Design review of a nanobody against an alphaproteobacterial DNA-binding protein

The starting design is a nanobody whose three CDR loops rest against a largely helical, acidic face of its target, a DNA-binding protein from Alphaproteobacteria. All structures and outcomes here are computed, and none comes from an assay.

Target sequence: MCQIFAGQDPDRYESHTRRLRLNGQSTSIRLENSFWEIIDELAEKEGVSSPVFISTLHSEVLELRGEVPNFTSLLRCACLIHMDQSGAPSAKPVTAFGSERIHL

Starting design: EVQLVESGGGVVQPGGSLRLSCVASRIPIRYNAMAWYRQTPGNQRDWLATIFGSGRTKYADSVKGRFTVSRDNAKNTVYLQMNSLRPEDTALYYCRDKSYDYWGQGTLVTVSS

Co-folded model of the target and the binder:
Amino acid sequence: MCQIFAGQDPDRYESHTRRLRLNGQSTSIRLENSFWEIIDELAEKEGVSSPVFISTLHSEVLELRGEVPNFTSLLRCACLIHMDQSGAPSAKPVTAFGSERIHL
Amino acid sequence: EVQLVESGGGVVQPGGSLRLSCVASRIPIRYNAMAWYRQTPGNQRDWLATIFGSGRTKYADSVKGRFTVSRDNAKNTVYLQMNSLRPEDTALYYCRDKSYDYWGQGTLVTVSS
Repeated sequence: MCQIFAGQDPDRYESHTRRLRLNGQSTSIRLENSFWEIIDELAEKEGVSSPVFISTLHSEVLELRGEVPNFTSLLRCACLIHMDQSGAPSAKPVTAFGSERIHL
Repeated sequence: EVQLVESGGGVVQPGGSLRLSCVASRIPIRYNAMAWYRQTPGNQRDWLATIFGSGRTKYADSVKGRFTVSRDNAKNTVYLQMNSLRPEDTALYYCRDKSYDYWGQGTLVTVSS
């Protein structure tokens, strides 16, 4: 097994908690630093702060499904979706983000 | 109370350089996305640059190649190195913690003859 897994910087998988206001409630979310980095990147791509990105996503899930169980797990999975889309096997992933303005 | 305090603004001639500093208090910034914005009177704040917790950076096209964002985690400080300054770079410059959505109070940069 190559050292990219075992030799990675421990800070990548150390967890940190961020306190956020979600649907009017103070909520704490604990994620690994690598996932926080991806969330910060996603928010930057959407042109918003990370708290706004997270609270908007929370509201969208609530509207779509009527409840938001396991939100931390949903956030991790959203990060994985993002990585899969940006890490697709094509040498130059082409995205139409210019037409992708969020209509929510 | 969390505070972001910018410094290093001033008056400089076109073509000159300045380095802005943003010192954070009561919040470690090591893992946070930190950004610089600027604002001219009567306009919205314009995004300039972001540095992520990993050290990756992104820049607005208007400053790419002239401005460099960096951080010193030991000093809990973010920097904006501004080179080849132009009169249109005259603005109030703000530091922002985008991970927690905190803003500094701004430091004024004036580029004029």

Numbering runs sequentially along each chain, without an antibody scheme. In CDR1, Arg30 forms a salt bridge with target Asp11, and Tyr31 lies against target His16 and Asn33. CDR2 covers the target helix bearing Glu37, Asp40, Glu41 and Glu44. CDR3 reaches target Arg18, Asp40, Glu44 and the stretch from Ser49 to Pro51. Each design is made from the best one so far, called the parent.

1. If Phe52Leu/Gly53Ser is introduced, binding is predicted to suffer greatly. Phe52 spans target Glu37, Asp40, Glu41 and Glu44, whereas leucine reaches only Glu41 and Glu44. Ser53 hydrogen-bonds to target Glu37, but the binder shifts, and Ser54 and Lys58 lose polar contacts with the helix. The broad ring may help seat CDR2.

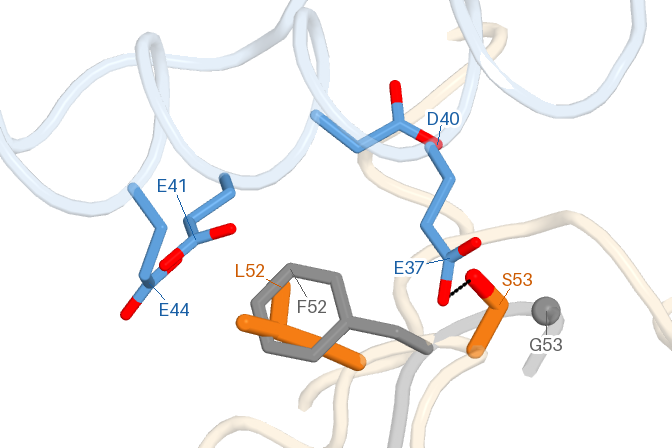
Phe52Leu/Gly53Ser, with old side chains gray, new ones orange, and target Glu37, Asp40, Glu41 and Glu44 blue. Throughout, dashed lines are the polar contacts of just the one model drawn; the discussion ignores those that don't recur across predictions.

2. The Tyr31His/Phe52Arg variant is predicted to associate less readily than the parent. His31 adds hydrogen bonds to target Asp11, Arg18 and Asn33, and Arg52 pairs with target Glu37 and Glu41. However, the ring's broad packing goes, and Arg56 and Lys58 lose their bridges to target Glu41, so the new charge may largely displace existing ones.

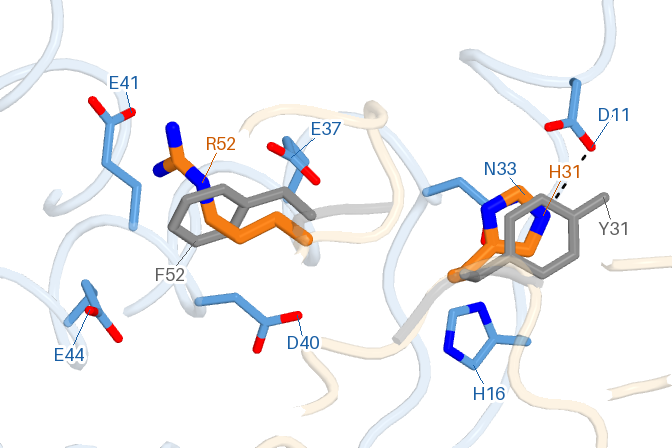
Tyr31His/Phe52Arg with target Asp11, Asn33, Glu37 and Glu41.

3. It seems from the modelling that Tyr31Glu/Lys58Arg binds less strongly than the parent. Glu31 gives up target His16 and brings a negative charge near target Asp11, which probably repels it. Arg58 loses the lysine's bridge to target Glu41 and only grazes Glu44.

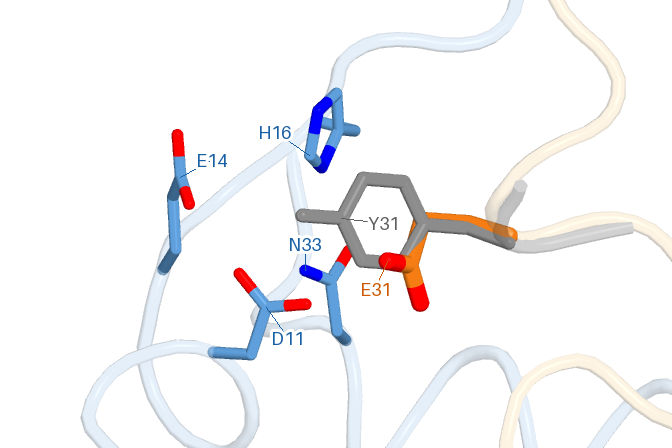
Tyr31Glu beside target Asp11, His16 and Asn33.

4. If Tyr31Asn/Ser99His is introduced, the computed verdict is severe impairment. The variant cannot be placed reliably, so its contacts are unknown. In the parent, Ser99 hydrogen-bonds to target Arg18 and Asp40, where histidine may be too bulky.

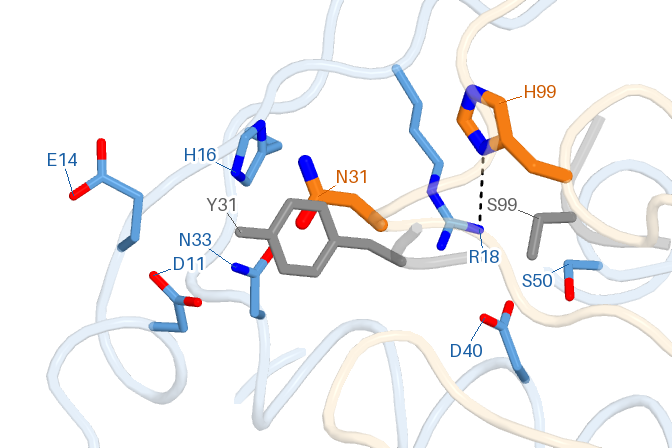
Tyr31Asn/Ser99His with target His16, Arg18, Asn33 and Asp40.

5. The Tyr31Phe/Ala33Pro variant is expected to associate far less readily than the parent. No dependable pose emerges to explain this. Binder Ala33 rests on target Asp40, and proline could distort the backbone there, though the missing tyrosine hydroxyl may also matter.

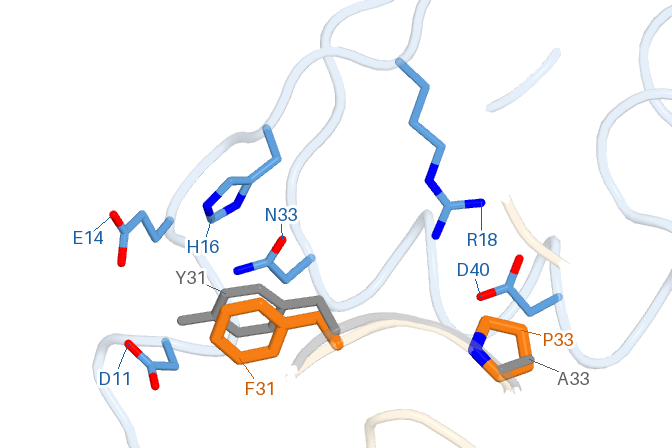
Tyr31Phe/Ala33Pro laid onto the parent's pose, with target His16, Asn33 and Asp40.

6. Tyr31Leu/Lys98Arg appears, by prediction, to bind about as strongly as the parent, which is retained. Leu31 preserves the packing against target His16 and Asn33, suggesting that a ring is dispensable there. Arg98 trades a salt bridge with target Glu44 for packing and a hydrogen bond to the target Val48 backbone, while keeping its backbone bond to target Ser50. Lys58 loses its bridge to target Glu41.

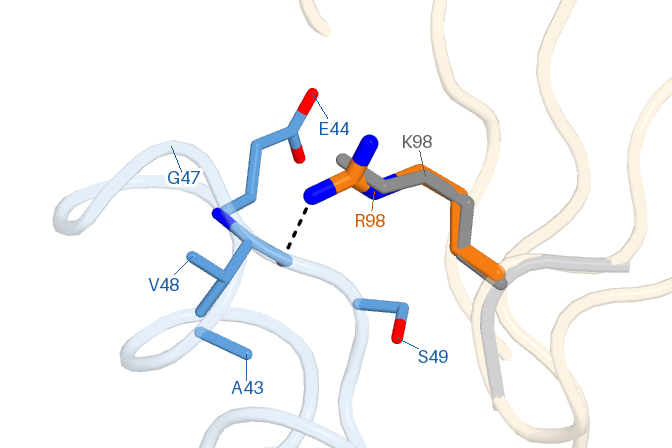
Lys98Arg near target Glu44, Val48 and Ser49.

7. If Gly53Glu/Ser54Arg is introduced, predicted binding falls sharply. In the parent, the backbone at these positions and the Ser54 hydroxyl hydrogen-bond to target Glu37. The variant's placement is uncertain, but a glutamate beside that carboxylate is plausibly unfavorable.

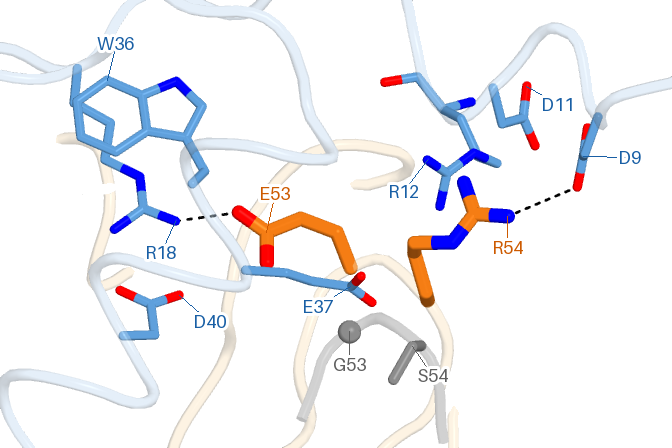
Gly53Glu/Ser54Arg with target Asp11, Arg12 and Glu37.

8. The Tyr31Ile/Ser99Ala variant is computed to associate much less readily than the parent. Ile31 still meets target His16 and Asn33 and adds Trp36. Ala99 lacks the hydroxyl that bonds to target Arg18 and Asp40, and the Lys58 bridge and Asp101 packing on target Pro51 also go. The hydroxyl is the likelier cause, although the mutations are not separated.

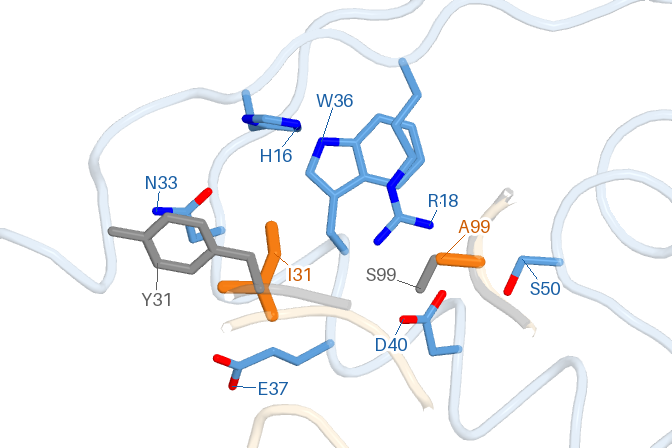
Tyr31Ile/Ser99Ala with target His16, Arg18, Trp36 and Asp40.

9. It seems that Tyr31Leu/Lys58Arg binds more strongly than the parent in the model, and it becomes the new parent. Leu31 sits against target Asn33, Arg58 bridges to target Glu44 in place of Glu41, and Tyr100 gains a hydrogen bond to target His16. Design 3 differs only in having Glu31, so leucine suits this site better than glutamate, perhaps because it brings no charge toward target Asp11.

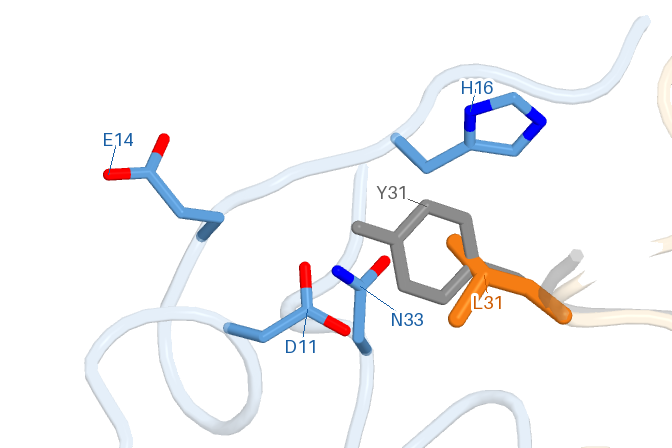
Tyr31Leu beside target Asp11, His16 and Asn33.

10. If Gly53Tyr/Asp101Asn is introduced, the predicted verdict is improvement, and both mutations carry forward. Tyr53 keeps the backbone bond to target Glu37, lies against target Asp11, Asn33 and Glu37, and hydrogen-bonds to that aspartate. Framework Trp47 also engages target Glu44. Asn101 retains only packing on target Ser49, and Tyr100 loses its bond to target His16, so the new tyrosine's reach may outweigh losses in CDR3.

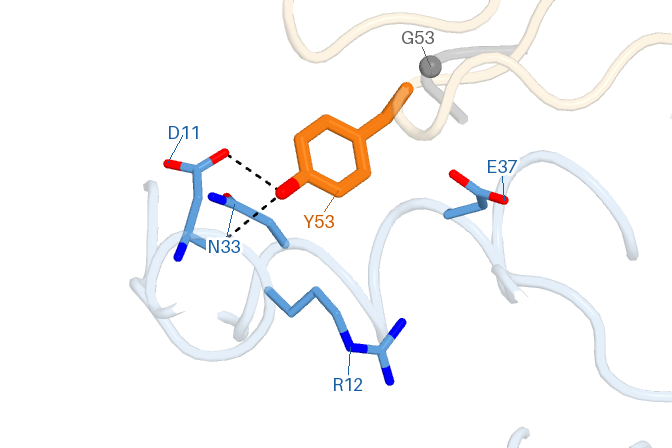
Gly53Tyr among target Asp11, Arg12, Asn33 and Glu37.

11. The Arg30Asn/Phe52Gly variant is predicted to associate far less readily than the parent. It removes both the charge that pairs with target Asp11 and the ring covering target Glu37, Asp40 and Glu41. Without a trustworthy pose, either loss remains a possible cause.

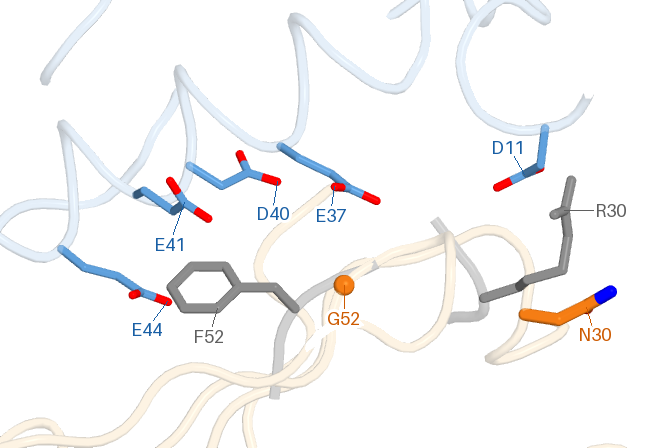
Arg30Asn/Phe52Gly with target Asp11, Glu37, Asp40 and Glu41.

12. Asn32Gly/Ser99Tyr appears in the computation to bind much less strongly than the parent. Its position on the target is unresolved. Asn32 only brushes target Arg18 and Asp40, whereas Ser99 hydrogen-bonds to them. Losing the serine again looks costly, although glycine might also loosen CDR1.

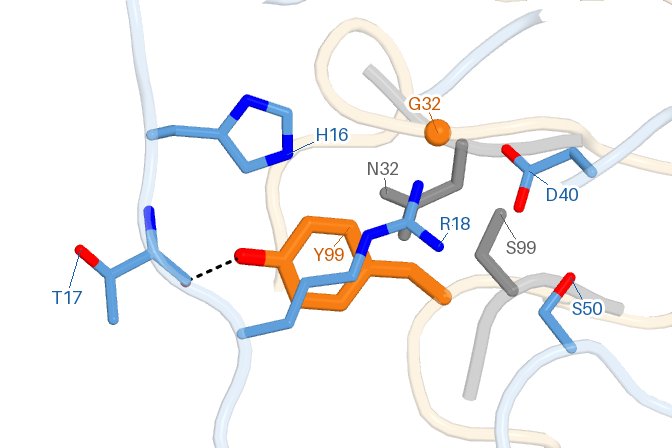
Asn32Gly/Ser99Tyr near target Arg18, Asp40 and Ser50.

13. If Lys98Ile/Asn101Asp is introduced, modelled binding improves, making this the parent. Ile98 replaces the bridge to target Glu44 with packing against Glu44 and Ser49, and keeps the backbone bond to target Ser50. The restored Asp101 recovers its hydrogen bond to target Ser49 and contact with Pro51. Either mutation could supply the gain, which comes despite Tyr53 losing some hydrogen bonding.

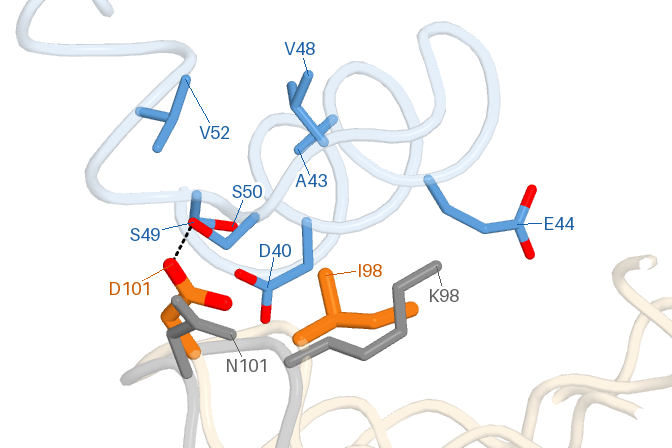
Lys98Ile/Asn101Asp with target Glu44, Ser49 and Ser50.

14. The Arg56Glu/Arg58His variant is expected to associate less readily than the parent. Glu56 puts a negative charge beside target Glu37 and Glu41, the arginine's former partners. His58 offers target Glu44 a hydrogen bond in place of a salt bridge. The acidic helix probably prefers positive neighbors at these positions.

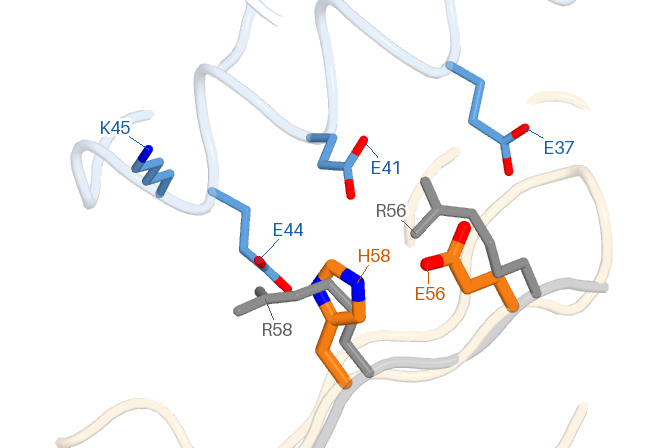
Arg56Glu/Arg58His facing target Glu37, Glu41, Glu44 and Lys45.

15. It seems from the prediction that Leu31Lys/Ser54Pro binds about as strongly as the parent, which stays. Lys31 rests on target His16 as leucine does. Pro54 forfeits the serine's hydrogen bonds to target Glu37, perhaps offset by Tyr53 bonding to the target Asp11 side chain and Phe52 reaching target Glu44.

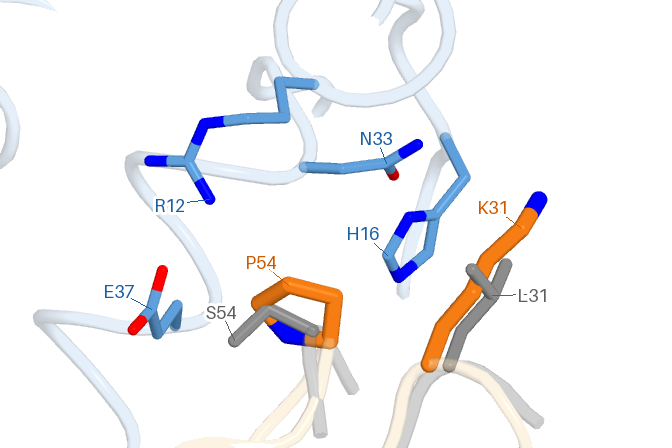
Leu31Lys/Ser54Pro with target His16, Asn33 and Glu37.

16. If Arg30Tyr/Asp101Ser is introduced, binding is predicted to weaken. Tyr30 finds no lasting partner to replace the bridge with target Asp11. Ser101 still hydrogen-bonds to target Ser49 but no longer packs against it or Pro51. Both losses may contribute.

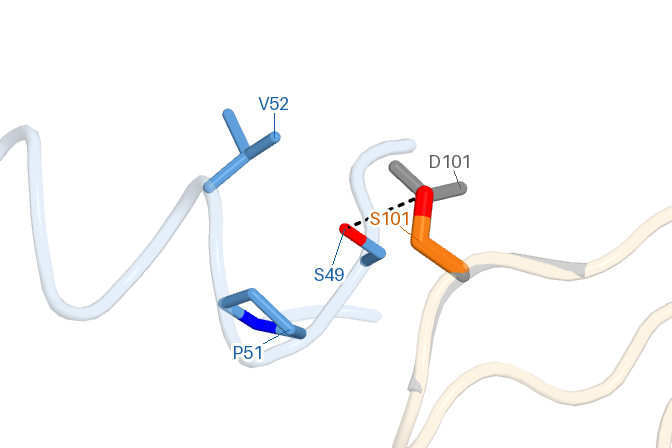
Asp101Ser beside target Ser49, Pro51 and Val52.

17. The Tyr53Ser/Ile98Thr variant is computed to associate less readily than the parent. Ser53 loses the tyrosine's bonds to the target backbone at Asp11 and Arg12 and scarcely meets target Glu37. Thr98 keeps the backbone bond to target Ser50 but sheds the packing on Glu44 and Ser49. The smaller side chains probably cover too little surface.

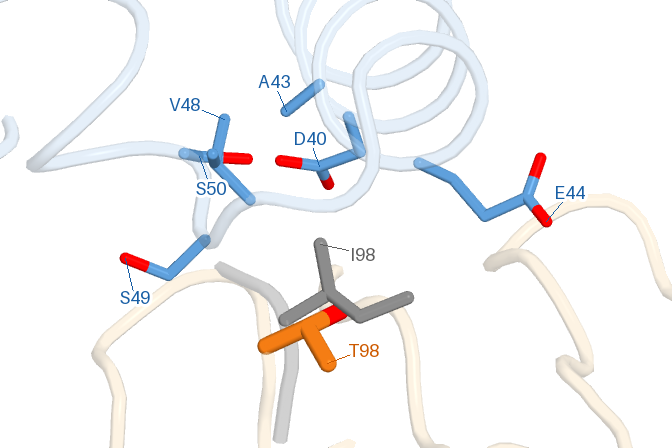
Ile98Thr near target Glu44, Ser49 and Ser50.

The best overall is design 13, which carries Tyr31Leu/Gly53Tyr/Lys58Arg/Lys98Ile. It is predicted to bind far better than the starting design, with a confidently modelled interface.

Final design: EVQLVESGGGVVQPGGSLRLSCVASRIPIRLNAMAWYRQTPGNQRDWLATIFYSGRTRYADSVKGRFTVSRDNAKNTVYLQMNSLRPEDTALYYCRDISYDYWGQGTLVTVSS

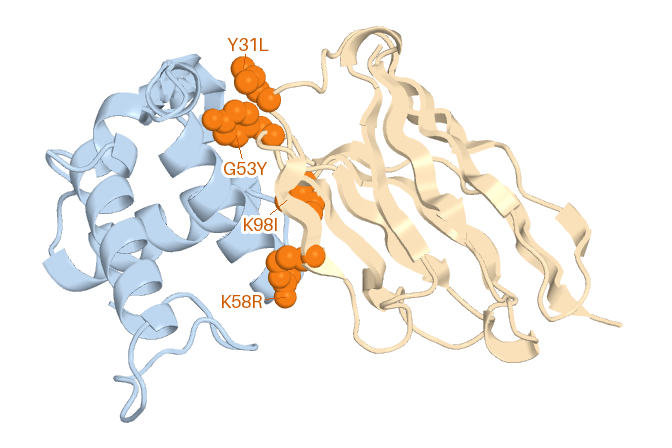
The final complex, with the target pale blue, the binder pale orange and side chains that differ from the start as orange spheres.

The predictions favor a binder that covers the target's acidic helix with an aromatic Phe52 and flanks it with positive Arg56 and Arg58, while Arg30 pairs with target Asp11. They also favor a large Tyr53 reaching the target backbone at Asp11 and Arg12. In CDR3, the preferred combination is a nonpolar Ile98 with its backbone bonded to target Ser50, a small Ser99 bonded to target Arg18 and Asp40, and Asp101 against target Ser49 and Pro51.

Binder position 31 accepts leucine or lysine, and position 54 can tolerate proline. The predictions disfavor designs with glutamate at binder position 31, 53 or 56, proline at 33, or any tested replacement of Arg30, Phe52 or Ser99. Because the mutations come in pairs, most of these single-position preferences remain inferences.